The target is a phage protein from Pseudoalteromonas.

Target sequence: MADINKLVNNIKTIVKDNQIPLNKLMTPDFISSHTKYNDFDSLLAGGGFEITDEKQFNLFPSNDWEAYITRQTQFISWREMRMRAMVIYVGYQITLDD

Starting binder sequence: DEEEEDDLDFNKFFKAFLKATLEGIEEVKKTDGDSEDARRRIRRAFRKIERRFMARARAEAEEEEA

Structure prediction before any mutation:
Amino acid sequence: MADINKLVNNIKTIVKDNQIPLNKLMTPDFISSHTKYNDFDSLLAGGGFEITDEKQFNLFPSNDWEAYITRQTQFISWREMRMRAMVIYVGYQITLDD
Amino acid sequence: DEEEEDDLDFNKFFKAFLKATLEGIEEVKKTDGDSEDARRRIRRAFRKIERRFMARARAEAEEEEA
Repeated sequence: MADINKLVNNIKTIVKDNQIPLNKLMTPDFISSHTKYNDFDSLLAGGGFEITDEKQFNLFPSNDWEAYITRQTQFISWREMRMRAMVIYVGYQITLDD
Repeated sequence: DEEEEDDLDFNKFFKAFLKATLEGIEEVKKTDGDSEDARRRIRRAFRKIERRFMARARAEAEEEEA
């Protein structure tokens, strides 16, 4: 069982990194909980989307991607979906044991 | 310098949420040490922070649409 100092250090590491990669945010558990798909790759393929530049994709999501996300999930935008995923990710960091 | 066009609203949310979370954990650690009860209180505090931040995020997005 991880001690509380480890939880604090995990949070501090996340702060230093500035951002969390999509493959860490869009876990199978998260995707399957919020869409009909089993994982993020399946969600992308289901709409015919590919990510070639993660930073560009997050900063300037296409109108088609936004419409797909609002249709497939209860979120009102890709940004909200990422915010929720990030909140869940941080939750795992404060509850996980090695 | 064009890198400054990152999603500033997401980054502000991210930093504020992490700060609130860290403060909540440190407060519990100061009062309860490292115990099973302290971990339960951390989880409970986190859920309250989580609800507050997600409600704020949704409300801000709705205001932008107005």

All structures and binding effects here are predictions drawn from computer-generated interfaces, not measurements.

## Round 1: D9E/L18I/I25W/R58K

What does D9E/L18I/I25W/R58K do to the starting binder, our first baseline?

Prediction: The modelled interface deteriorates sharply, and the binder cannot be placed reliably. In the baseline, L18 and I25 meet a hydrophobic target patch (V8, I11, I14, V15, V90), while D9 and R58 form salt bridges with target R79 and E80. Bulky tryptophan may not fit, but no edit can be singled out.

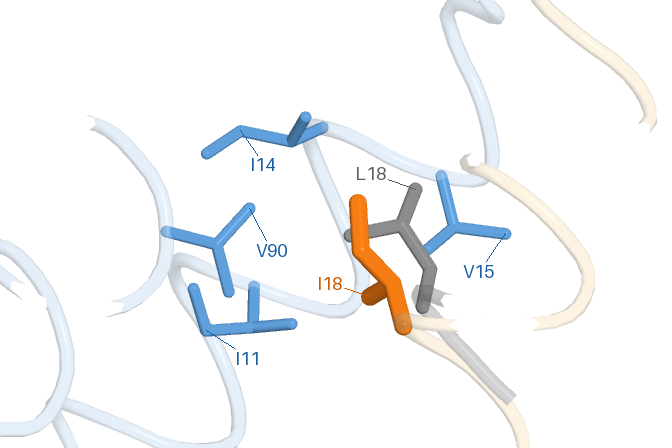
L18I beside target I11, I14, V15 and V90, with the old side chain gray, the new one orange and target residues blue. The close-ups each come from a single predicted structure, whose polar contacts are dashed; the text follows the consensus of the predictions, so the two can differ.

## Round 2: D9A

What about D9A alone?

Prediction: The modelled interface improves. Binder position 9, in the first helix, trades its salt bridge with target R79 for packing against the same residue. Arginine has a hydrocarbon stem as well as a charged tip, which may suit alanine's methyl group. D9A joins the baseline.

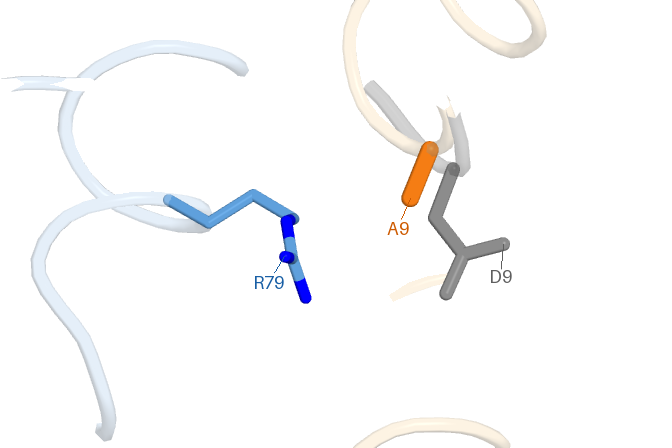
D9A beside target R79.

## Round 3: E65R

Does reversing a charge with E65R matter?

Prediction: The modelled interface holds steady. Both side chains, at the end of the binder's second helix, only graze target I76, so the charge probably has little to act on. The baseline stays.

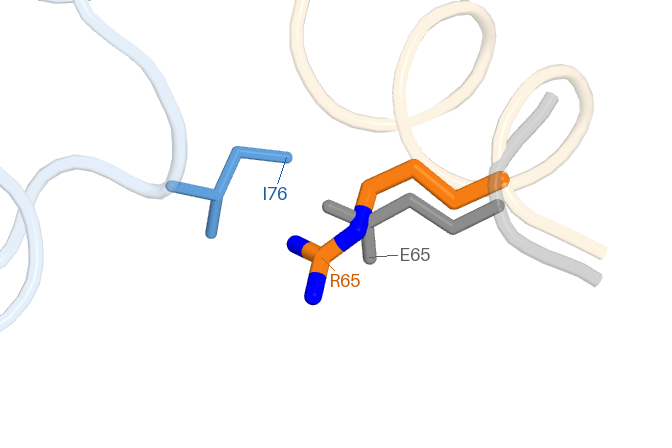
E65R beside target I76.

## Round 4: A9Y/E26N/F46Y/E62A

How does A9Y/E26N/F46Y/E62A fare?

Prediction: There is a large deterioration in the modelled interface. Binder Y46 keeps phenylalanine's contacts with target V87, V90, G91 and I94 and adds backbone hydrogen bonds. Y9 still meets target R79, but binder D7 loses its salt bridge there; positions 26 and 62 remain peripheral. Burying a hydroxyl or crowding R79 could be costly, though the effects cannot be separated. All four edits are dropped.

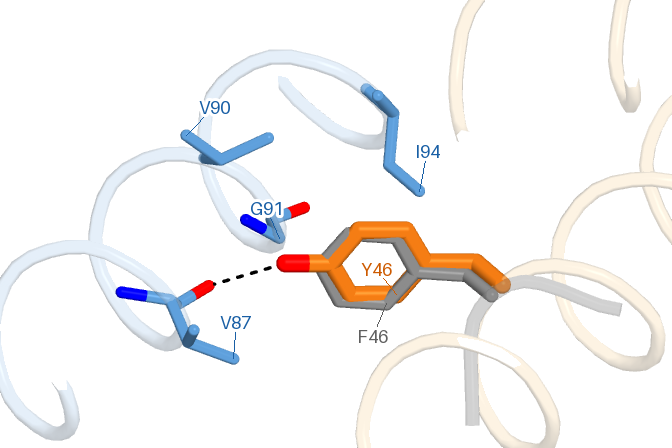
F46Y among target V87, V90, G91 and I94.

## Round 5: S35F

What happens with S35F, in the binder's loop?

Prediction: The modelled interface deteriorates badly, leaving no dependable pose. Serine only brushed target M1, so a lost contact hardly explains this. A large ring may disturb the loop, whose neighbouring D34 hydrogen-bonds to the backbone of target I4. Serine stays.

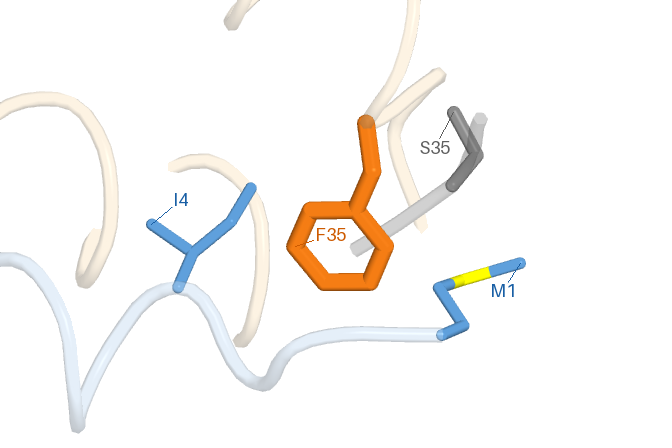
S35F laid onto the earlier design's pose, near target M1 and I4.

## Round 6: F13Y

What does adding a hydroxyl through F13Y do?

Prediction: The modelled interface deteriorates. Binder F13 lies against target M83, M86 and V87, whereas tyrosine finds no lasting contact. Binder F10 also shifts from target R82 and M83 toward I14, N18 and Q19. This greasy patch seems to accommodate a polar group poorly, and F13 remains.

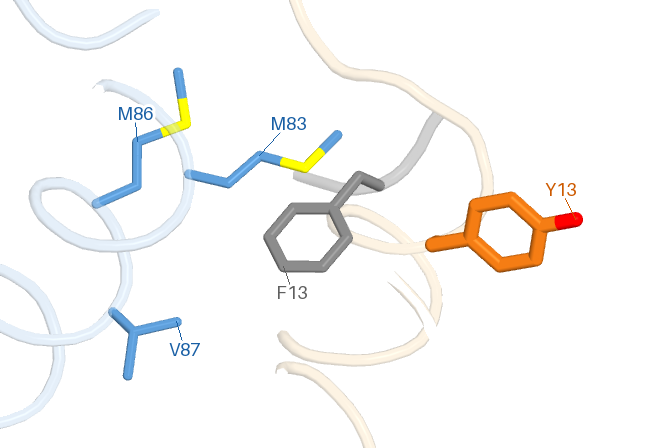
F13Y with target M83, M86 and V87.

## Round 7: E3A/D7E/R43H/E65R

And the combination E3A/D7E/R43H/E65R?

Prediction: Together they improve the modelled interface. Binder H43 gives up arginine's salt bridge with target D98, keeps T95 and gains I94. Binder E7 loses its bridges to target R79 and R82, but binder D6 now pairs with R79. A3 has no stable contact, and R65 still skims target I76. No single edit can claim the gain; all four enter the baseline.

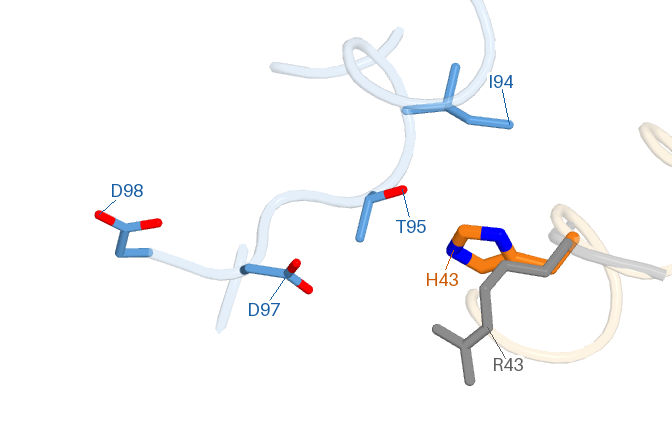
R43H near target I94, T95, D97 and D98.

## Round 8: I42V

Does trimming a carbon with I42V register?

Prediction: The modelled interface is essentially unchanged. Either branched side chain at binder position 42 rests on target I4, suggesting that valine is large enough. The baseline keeps isoleucine.

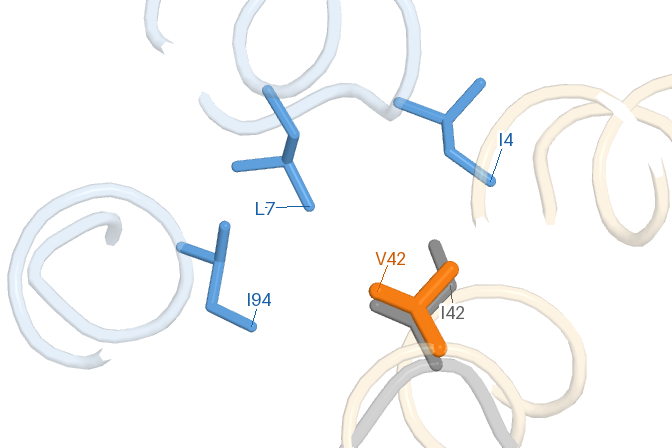
I42V near target I4, L7 and I94.

## Round 9: R39E

How does the charge swap R39E play out?

Prediction: It leaves the modelled interface about level. Binder R39 touches target A2 and I4, hydrogen-bonding to A2's backbone. Glutamate instead touches target L96 and bonds to its backbone, perhaps an even trade. R39 is retained.

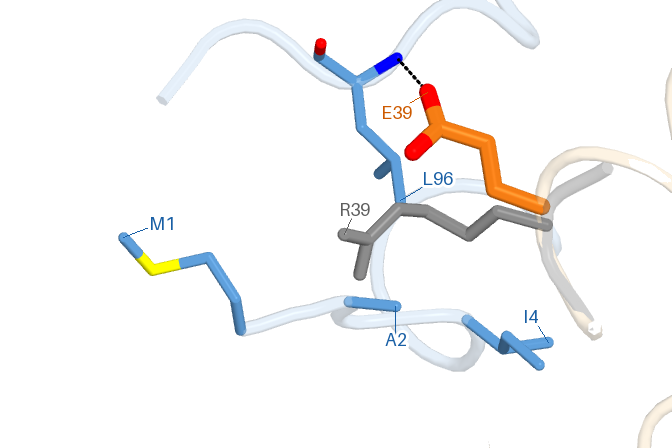
R39E near target M1, A2, I4 and L96.

## Round 10: F17L

What follows from F17L?

Prediction: A deterioration of the modelled interface. Leucine reaches the same target residues, M86, V87 and V90, but binder F13 loses target M86 and binder M54 loses target M83, while other contacts form. The broader ring probably fills this space better and supports its neighbours. F17 stays.

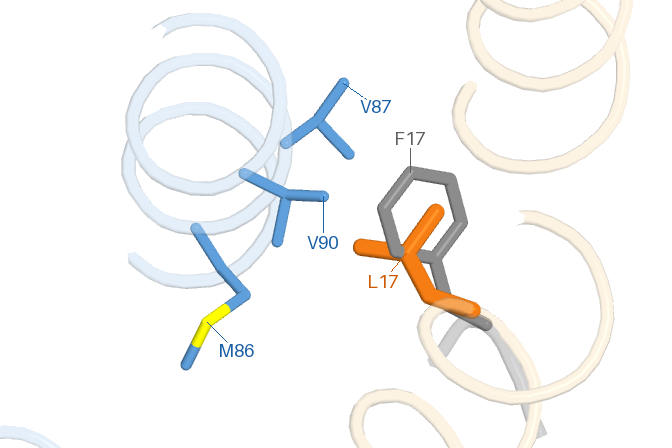
F17L against target M86, V87 and V90.

## Round 11: E50I

What if E50I turns an acid into a hydrophobe?

Prediction: The modelled interface neither improves nor deteriorates appreciably. Binder position 50 loses its salt bridge with target R84 but still packs against V87. The bridge appears dispensable, or hydrophobic packing compensates. The edit is not kept.

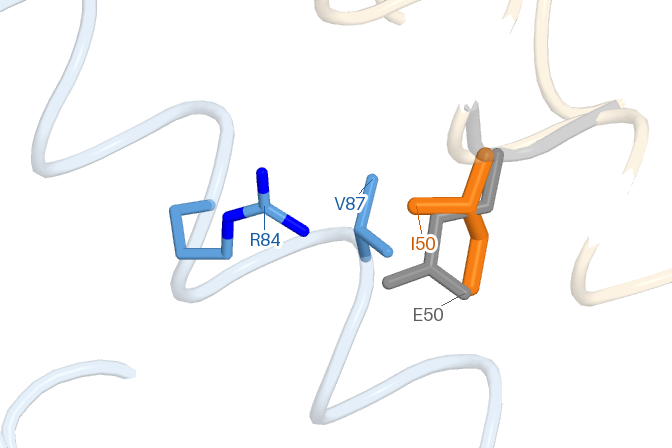
E50I beside target R84 and V87.

## Round 12: F13L/L18A/R39L/H43L

Where does F13L/L18A/R39L/H43L lead?

Prediction: This set makes the modelled interface deteriorate. Binder L13 leaves target M83, M86 and V87 for R79, and A18 loses leucine's hold on target I14, V15 and V90. L39 retains only target A2, while L43 scarcely reaches I94 and T95. Thinner hydrophobic packing is a plausible cause, though no edit is isolated. The baseline stands.

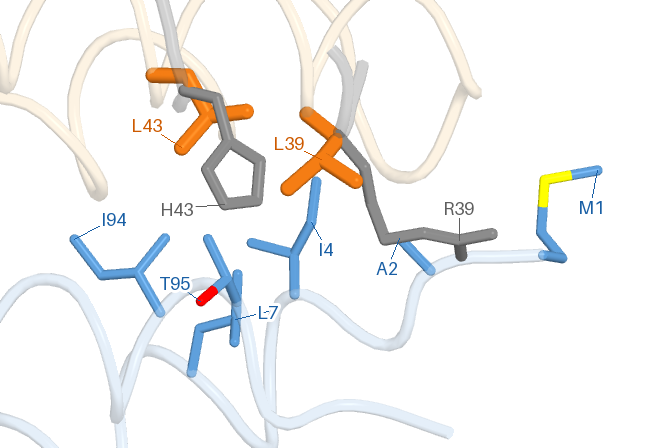
R39L and H43L near target M1, A2, I4, L7, I94 and T95.

## Round 13: A61I

What does a larger side chain bring in A61I?

Prediction: The modelled interface improves. Late in the binder's second helix, alanine touches only target I76, while isoleucine reaches E80 too. Binder E62 now also meets I76, and binder R65 hydrogen-bonds to its backbone. The added bulk likely seats this helix end more snugly. A61I is carried forward.

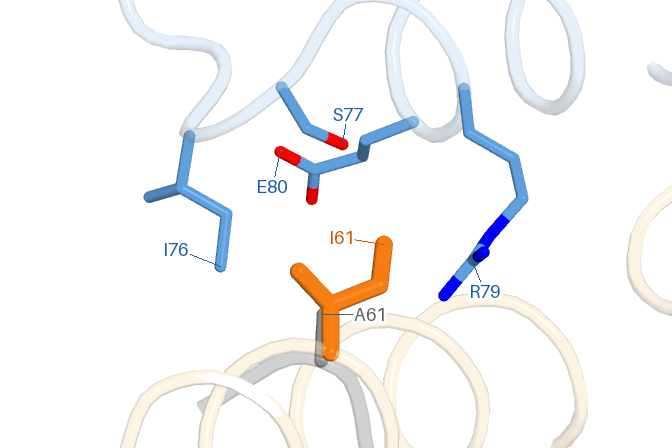
A61I near target I76, S77, R79 and E80.

## Round 14: I42V

How does I42V behave on this baseline?

Prediction: Again, the modelled interface hardly moves. Valine keeps the contact with target I4, although binder D34 stops packing against that residue. I42 remains.

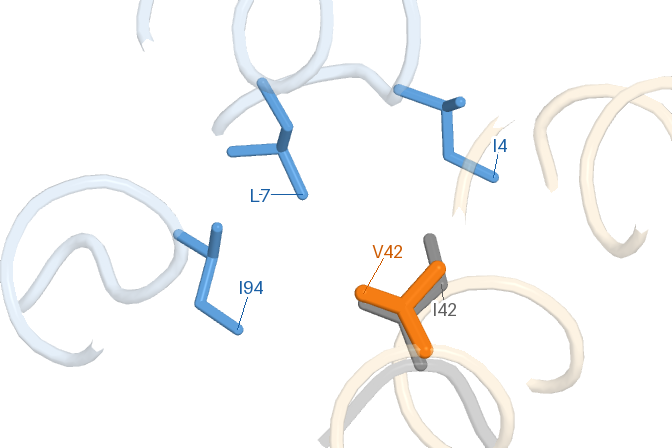
I42V with target I4, L7 and I94.

## Round 15: R39V

What comes of R39V?

Prediction: No real change in the modelled interface. Valine keeps target A2 but lets go of L96, and binder D34 loses its hydrogen bond to target I4. With arginine, glutamate and valine performing alike, this position seems permissive. The baseline is unchanged.

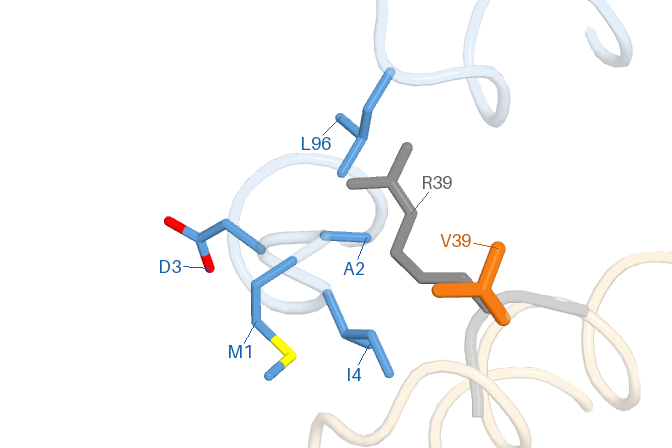
R39V near target M1, A2, D3, I4 and L96.

## Round 16: F53Y

Does the hydroxyl of F53Y make a difference?

Prediction: The modelled interface stays much the same. Neither ring at binder position 53 holds a consistent target contact, which probably explains the contrast with F13Y. The edit is set aside.

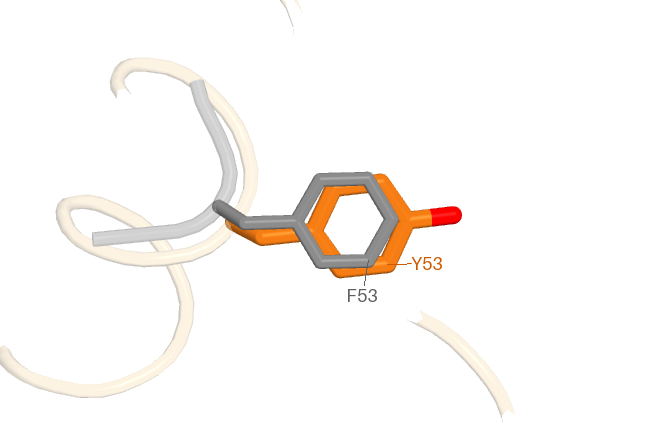
F53Y, with no target residue close enough to draw.

## Round 17: T21V

What does swapping a hydroxyl for a methyl in T21V do?

Prediction: The modelled interface comes out about even. Binder T21 just brushes target V90, while valine packs against target I11. The chemistry suits these hydrophobic surroundings, but the new contact brings no clear gain, and T21 stays.

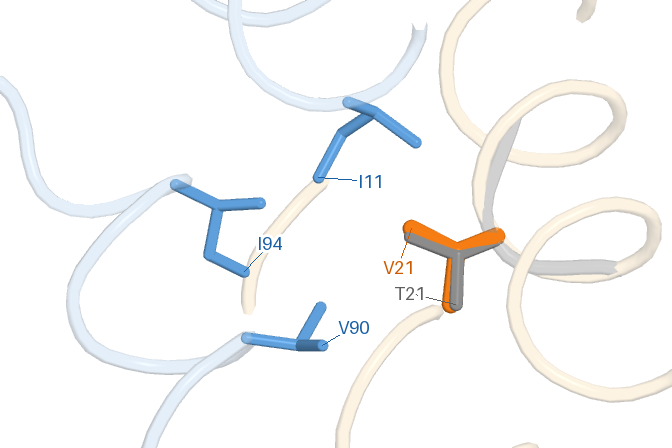
T21V near target I11, V90 and I94.

## What this target wants

The best design is the round 13 baseline, carrying E3A/D7E/D9A/R43H/A61I/E65R. Its modelled interface is confidently placed and greatly improved over the start.

Final binder sequence: DEAEEDELAFNKFFKAFLKATLEGIEEVKKTDGDSEDARRRIHRAFRKIERRFMARARAEIEEERA

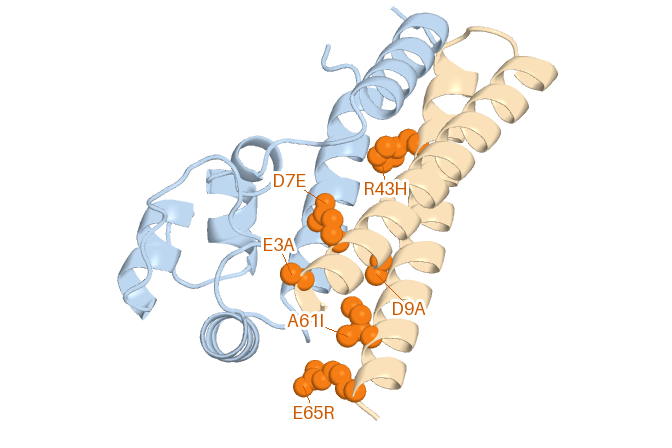
The whole final complex, target pale blue and binder pale orange, with side chains that differ from the start as orange spheres.

The predictions favor a broad hydrophobic face. Binder F10, F13, F14, F17, F46 and M54 cover the target helix bearing M83, M86, V87 and V90, while L18, L22 and I25 cover the stretch from target V8 to V15. The evidence for phenylalanine is most direct at 13 and 17; the other positions were edited only in groups or not at all.

At the edges, they favor alanine over aspartate at binder position 9, against target R79, and isoleucine over alanine at 61, against target I76 and E80. Binder D6, E64 and R58 supply salt bridges to target R79, R82 and E80, although the bridges from positions 9 and 50 prove expendable. Positions 21, 39, 42, 50, 53 and 65 tolerate the single edits tried.

The changes they argue against are a hydroxyl on the ring at binder position 13, leucine in place of the ring at 17, and a bulky aromatic at loop position 35.